Side-chain choices in a minibinder against an AbiEi family antitoxin

The surface this binder covers is a largely hydrophobic patch, formed by a helix near the target's N-terminus together with a loop and helix much later in the chain. Polar and charged side chains line its edges. The target is a type IV toxin-antitoxin system AbiEi family antitoxin from Gammaproteobacteria, possibly just one domain of it.

Target sequence: MSRGLGAIHIWIEHYRTVLRPKLGGIRLVAPGDWREIPLTPNDYWGGEVAADELTRYLQPYELQLFTFEPLQKKLALLKAKPDPAGRLWLVPAFWGKGLDININAKALLAVAELLASSDSRNKEVAELINEQYLHLKILPETRV

The starting minibinder has 83 residues: SELEEAKEFLKEVLKEMAEAIKNGDHKRVYELFKRAVDRYEDIVDRFKDDLDDDDLDDVFKVFAQILLLILNFKNELKKKKKQ

Predicted complex (target, then binder):
Amino acid sequence: MSRGLGAIHIWIEHYRTVLRPKLGGIRLVAPGDWREIPLTPNDYWGGEVAADELTRYLQPYELQLFTFEPLQKKLALLKAKPDPAGRLWLVPAFWGKGLDININAKALLAVAELLASSDSRNKEVAELINEQYLHLKILPETRV
Amino acid sequence: SELEEAKEFLKEVLKEMAEAIKNGDHKRVYELFKRAVDRYEDIVDRFKDDLDDDDLDDVFKVFAQILLLILNFKNELKKKKKQ
Repeated sequence: MSRGLGAIHIWIEHYRTVLRPKLGGIRLVAPGDWREIPLTPNDYWGGEVAADELTRYLQPYELQLFTFEPLQKKLALLKAKPDPAGRLWLVPAFWGKGLDININAKALLAVAELLASSDSRNKEVAELINEQYLHLKILPETRV
Repeated sequence: SELEEAKEFLKEVLKEMAEAIKNGDHKRVYELFKRAVDRYEDIVDRFKDDLDDDDLDDVFKVFAQILLLILNFKNELKKKKKQ
């Protein structure tokens, strides 16, 4: 696996600068407790929630939920209110349906999103996840 | 176009990696991953001044699928070693 570690580093930077701004999705009013959001097998936590699941070191504030479900169907099931300033970001999953997301794949999704934020605490948590799961020598720096 | 060709190449590699995993051909999985990495790095280098190009989105998304697949594969091998 040491082969291709440079490619992971490059992809993480491109996630922040190119892919993430174009992912689309819908912003929703976040519930009081993200753990009560009903998930299907087609739903995957990213970002701060994934980071909390991996480390228990972060209390999630921004919520990123990837789904393979059609967004209109998911919106109806969640009964959540659309809000452009909402902290729950419902995002079309960009990887292939049927690909099981294991702990290392979750780590990649979490680190990429944490580094895309400007929050210095998220960078610290990304370093912890990297040390435990990804083992990149240096994480990409967040840039404006 | 070159970006469309890269996207289709990476899609084919992704399909072949999935088949190789299913068939237990672990050497081929890593060979295919290396080809994908080489092509992705080449595209990134040649388009580094145009990274906000919309046509790159699909290339990045397909390569993400390849990364997730190889990470899943490595984890499954680790679990089998423990058994």

The binder's third helix makes most of the contacts, running from target K22 past W11 and W95 to N102, while its second helix lies beside target G4, A7, I10 and H14. All structures here are computed, and the effect of each replacement is inferred from prediction rather than measured. Each mutant is built on the best design so far, which we call the reference.

We begin with I70D, which the model suggests leaves affinity about where it was. Binder I70, in the third helix, rests against target M1, whereas aspartate finds no lasting partner. A few polar links elsewhere also drop out. Since a charge can take the place of a hydrophobic group at no clear cost, the contact with M1 probably contributes little. The starting design remains the reference.

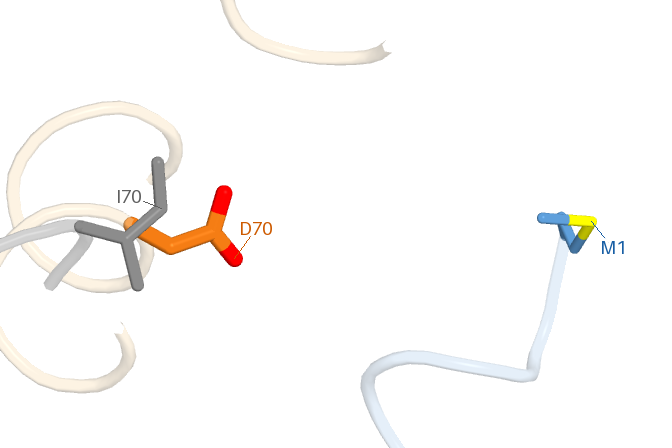
I70D is shown near target M1, with the old side chain in gray, the new one in orange and target residues in blue. Each close-up shows one of several predicted models, with close polar atoms joined by dashes; only those that persist from model to model count as bonds in the text.

With K74R applied, binding is presumably maintained. Binder K74, a turn further along, also lies against target M1. Arginine keeps the positive charge but only grazes target L5, L134 and H135. Nearby, binder L71 gains hydrophobic contacts while some hydrogen bonds to target N102 disappear, and the changes may simply balance. We keep lysine.

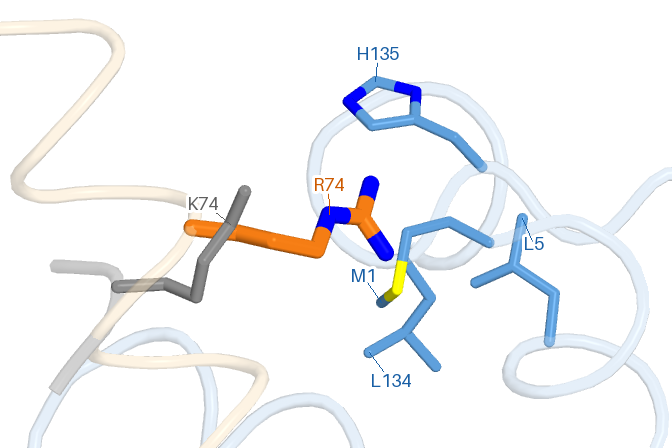
K74R is shown with target M1, L5, L134 and H135.

For F63M, predicted binding goes up. The ring of binder F63, midway along the third helix, presses on target A7, while methionine only brushes A7 and W11. Binder L71 gains target L134, and some polar links to target K22 and N102 are lost. The contacts give no clear reason for the gain, though a slimmer, flexible side chain may let the helices settle together more easily. This mutant becomes the reference.

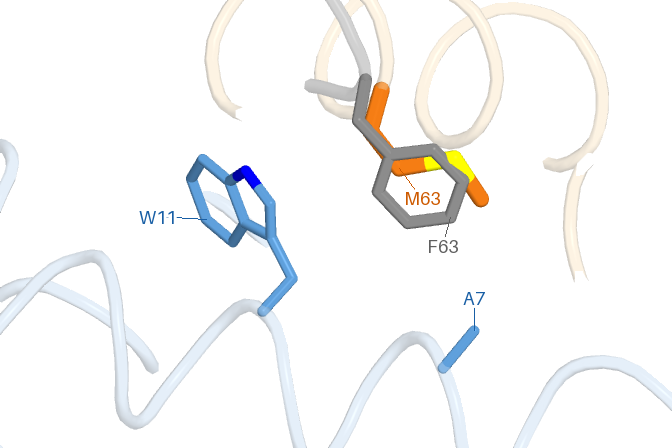
F63M is shown with target A7 and W11.

We'd expect the L71G mutant to bind more weakly than the reference. Binder L71, in the later part of the third helix, nestles among target N104, A105, L108 and L134. Glycine has no side chain to offer and makes only glancing contact with N102 and N104. Lost hydrophobic burial is the likely cost, perhaps compounded by glycine's tendency to loosen a helix. Leucine stays.

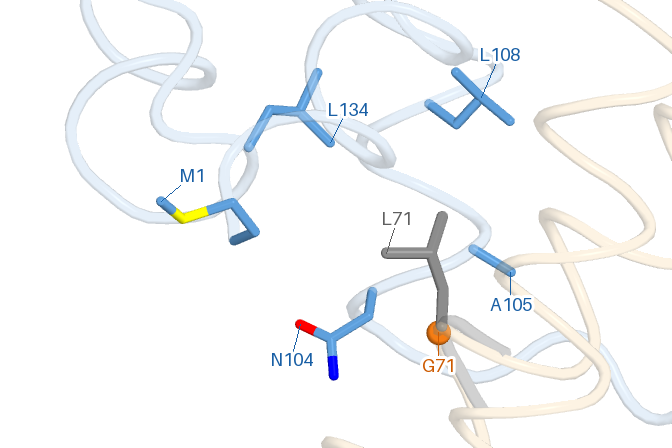
L71G is shown with target M1, N104, A105, L108 and L134.

L67I makes for a worse binder in the prediction. Binder L67, one turn earlier, sits against target I8 and W11, and isoleucine reaches the same residues, so its partners do not explain the drop. Elsewhere, binder Y40 loses target W11 and binder N72 loses a backbone hydrogen bond to target N102. Isoleucine branches right next to the backbone, which may make it an awkward fit here. We retain L67.

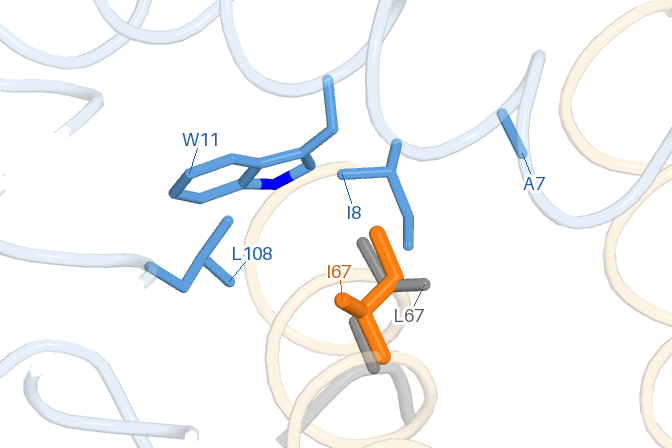
L67I is shown with target A7, I8, W11 and L108.

One would expect L71W to bind the target far more weakly than the reference does. Tryptophan keeps leucine's contacts with target N104 and L134 and adds I8, but gives up A105 and L108. Binder N75 gains a hydrogen bond to target N104, while more distant contacts with target W11 and V18 are lost. Together with the glycine result, this suggests a site that needs filling but cannot comfortably take a large, rigid ring. The replacement is dropped.

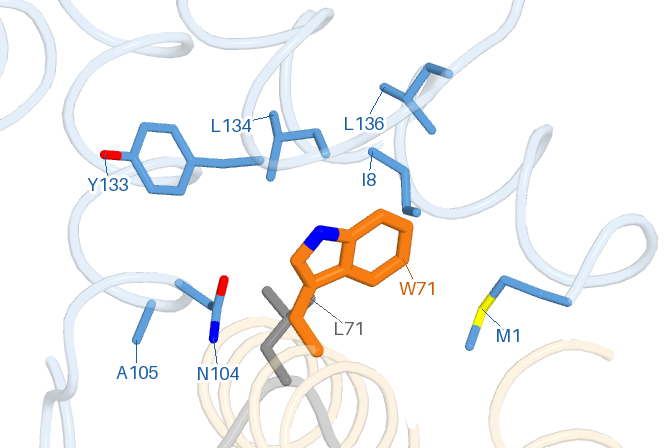
L71W is shown with target M1, I8, N104, A105, Y133, L134 and L136.

The model suggests that F60H raises affinity. Binder F60, early in the third helix, leans on target H14 and V18 and hydrogen-bonds to W11 through its backbone. Histidine gives up V18, keeps the rest and adds a hydrogen bond to H14. Binder E41 also gains a hydrogen bond to the backbone of target A7. A smaller, polar ring plausibly suits a spot bordered by a target histidine. The reference now carries F63M/F60H.

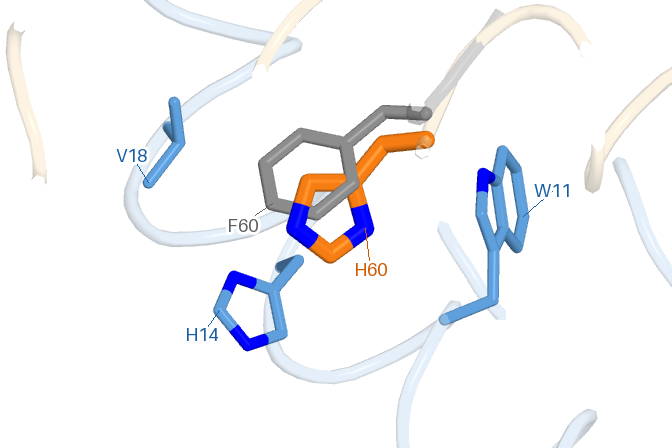
F60H is shown with target W11, H14 and V18.

With L68V applied, binding is presumably much reduced. Binder L68, also in the third helix, reaches into a hydrophobic pocket made by target W95, L99, I101, A105 and L109. Valine, shorter by one carbon, keeps only L99 and A105, and so probably leaves the pocket partly empty. Binder K34 also ends up near target R3, bringing like charges together. We keep leucine.

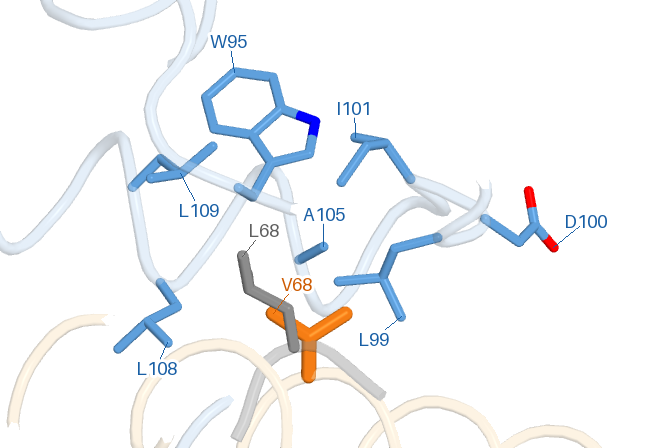
L68V is shown with target W95, L99, D100, I101, A105, L108 and L109.

For L68W, predicted binding goes down. Tryptophan touches everything leucine does and adds target F94 and L108. Its neighbours lose out, however, as binder A64 parts from F94 and binder L71 from target A105. The ring may be too bulky to enter without displacing them, a reminder that more contacts need not mean a better fit. The reference is unchanged.

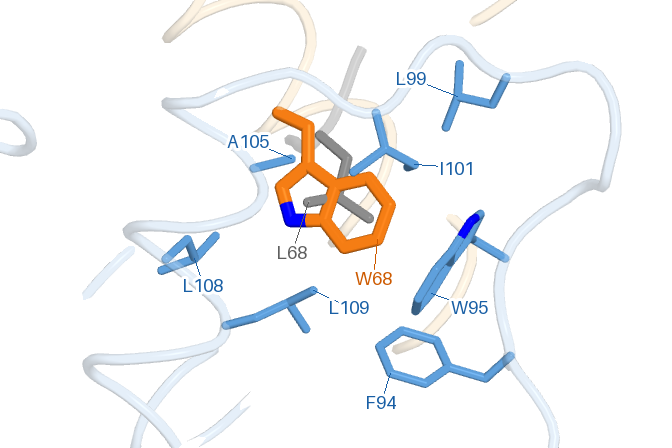
L68W is shown with target F94, W95, L99, I101, A105, L108 and L109.

For the M63W mutant, we'd expect binding to be far weaker than the reference's. Binder M63 lies just within reach of target A7. With tryptophan, the prediction cannot place the binder reliably, so there are no new contacts to interpret. The order of methionine, then phenylalanine, then tryptophan is at least consistent with limited room at this position. Methionine stays.

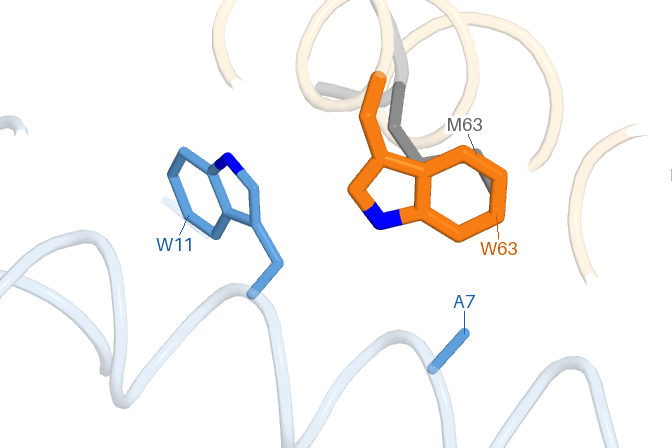
M63W is shown with target A7 and W11.

V37S is predicted to make a far better binder. Binder V37, in the second helix, bears on target R3, G4 and A7, whereas serine only skims G4 and A7. Binder Y40 regains target W11, and binder K48 now meets target H14 and R143. Some contacts go, including the salt bridge from binder D38 to target R3 and the hydrogen bond from binder H60 to target H14, so that bond seems dispensable. A small side chain facing the target's glycine and alanine may let the whole helix seat better. The reference becomes F63M/F60H/V37S.

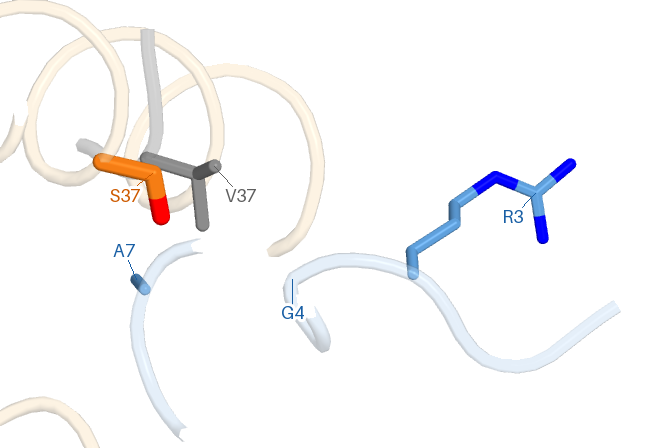
V37S is shown with target R3, G4 and A7.

One would expect K74A to bind less tightly than this reference. By now binder K74 has no persistent contact with the target, and alanine has none either, so the contacts leave the loss unexplained. We retain lysine.

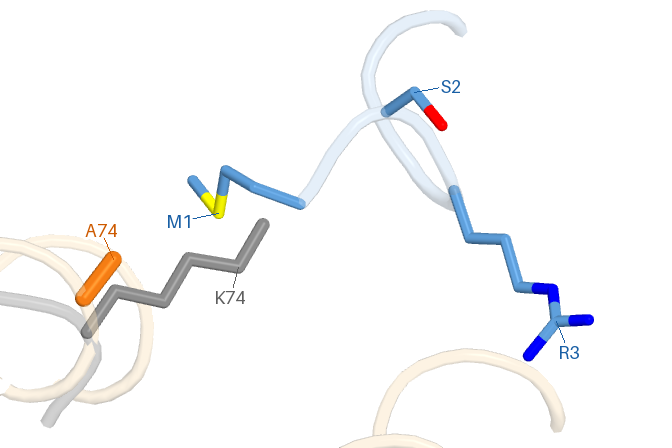
K74A is shown near target M1, S2 and R3.

The model suggests that L67M leaves affinity essentially unchanged. In the current reference, binder L67 fits against target I8, W11 and L108, and methionine does the same. Like leucine, and unlike isoleucine, it is unbranched next to the backbone, which may be why it substitutes so readily. With no clear gain, L67 stays.

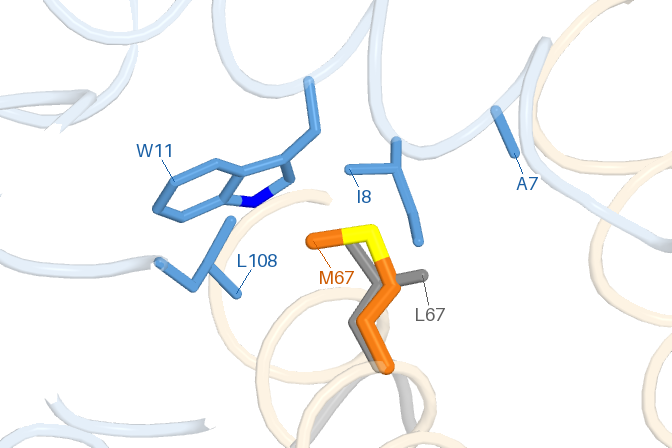
L67M is shown with target A7, I8, W11 and L108.

With K48R applied, binding is presumably reduced. Binder K48, in the loop between the second and third helices, lies along target H14 and R143 and hydrogen-bonds to R143 through its backbone. Arginine makes only faint contact with H14, and the neighbouring salt bridge from binder D49 to R143 disappears. The charge is conserved, so the likelier problem is fitting arginine's broader tip beside the target's own arginine. We keep K48.

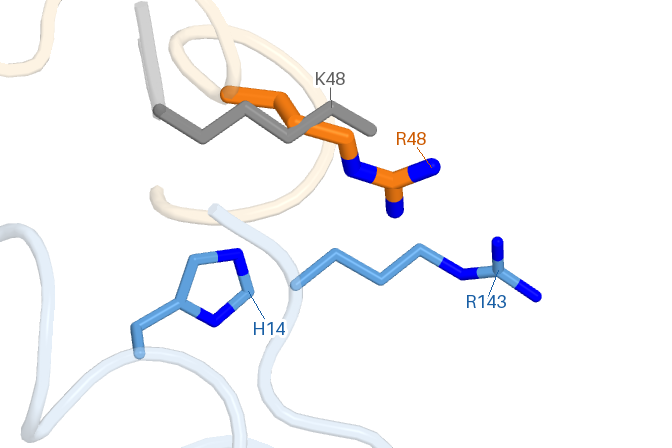
K48R is shown with target H14 and R143.

For K74N, predicted binding stays about level. Like lysine, asparagine here stays clear of lasting target contact, although binder F33 picks up target R3 and binder L69 picks up target L99. Arginine and asparagine are both tolerated where alanine fares worse, which hints at a preference for polarity rather than charge, for reasons the contacts do not reveal. The reference stands.

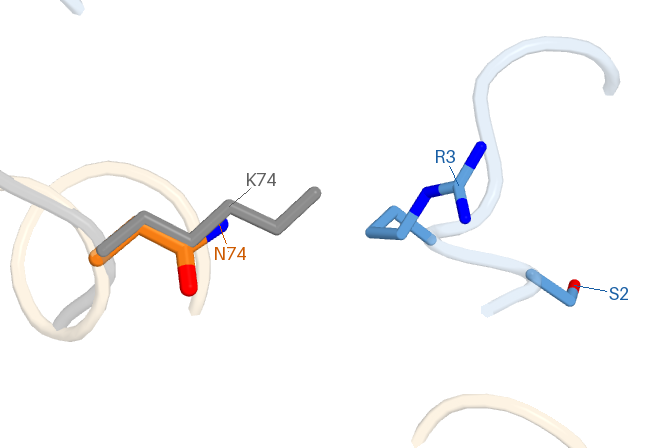
K74N is shown near target S2 and R3.

We'd expect L67A to bind far more weakly than the reference. Of leucine's partners, target I8, W11 and L108, alanine keeps only I8. Binder H60 also loses its packing against W11, and new contacts from binder F33 and L71 apparently do not compensate. A methyl group probably leaves a gap in the hydrophobic centre that leucine or methionine can fill. This replacement is not kept.

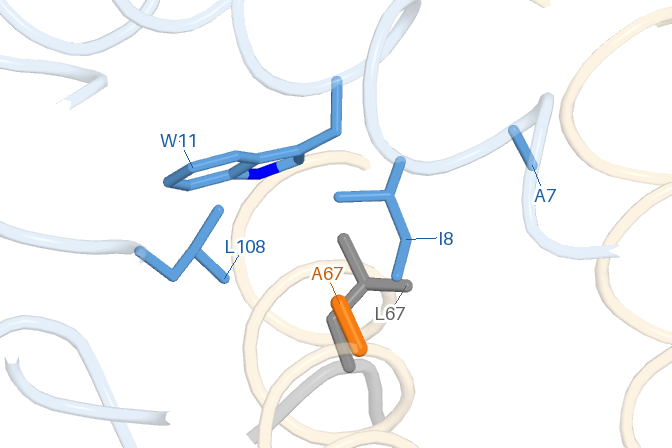
L67A is shown with target A7, I8, W11 and L108.

The best design overall is therefore V37S/F60H/F63M. It is predicted to bind far better than the starting design, and its interface is modelled with confidence.

Final sequence: SELEEAKEFLKEVLKEMAEAIKNGDHKRVYELFKRASDRYEDIVDRFKDDLDDDDLDDVHKVMAQILLLILNFKNELKKKKKQ

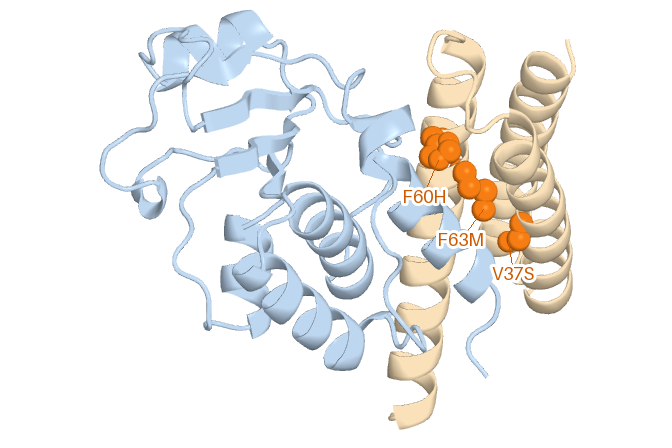
The final complex is shown with the target in pale blue, the binder in pale orange and the side chains that differ from the start as orange spheres.

For this target, the predictions favor a core of medium-sized hydrophobic side chains on the binder's third helix. Position 67 wants leucine or methionine against target I8, W11 and L108. Position 68 wants leucine in the pocket by target W95, L99 and A105, and position 71 wants leucine beside target N104 and L108. Avoid shrinking these residues, avoid isoleucine at 67, and avoid tryptophan at 68 and 71.

Facing the target's N-terminal helix, the predictions favor less bulk: serine at binder position 37 opposite target G4 and A7, histidine at 60 beside target W11 and H14, and flexible methionine rather than an aromatic ring at 63. At the rim, the final model pairs binder D49 with target R143, binder D54 and D57 with target K22, and binder N72 with target N102, though none of these binder residues was itself varied. Position 48 does better with lysine than arginine, position 70 tolerated a charge in the starting design, and position 74 seems best left polar.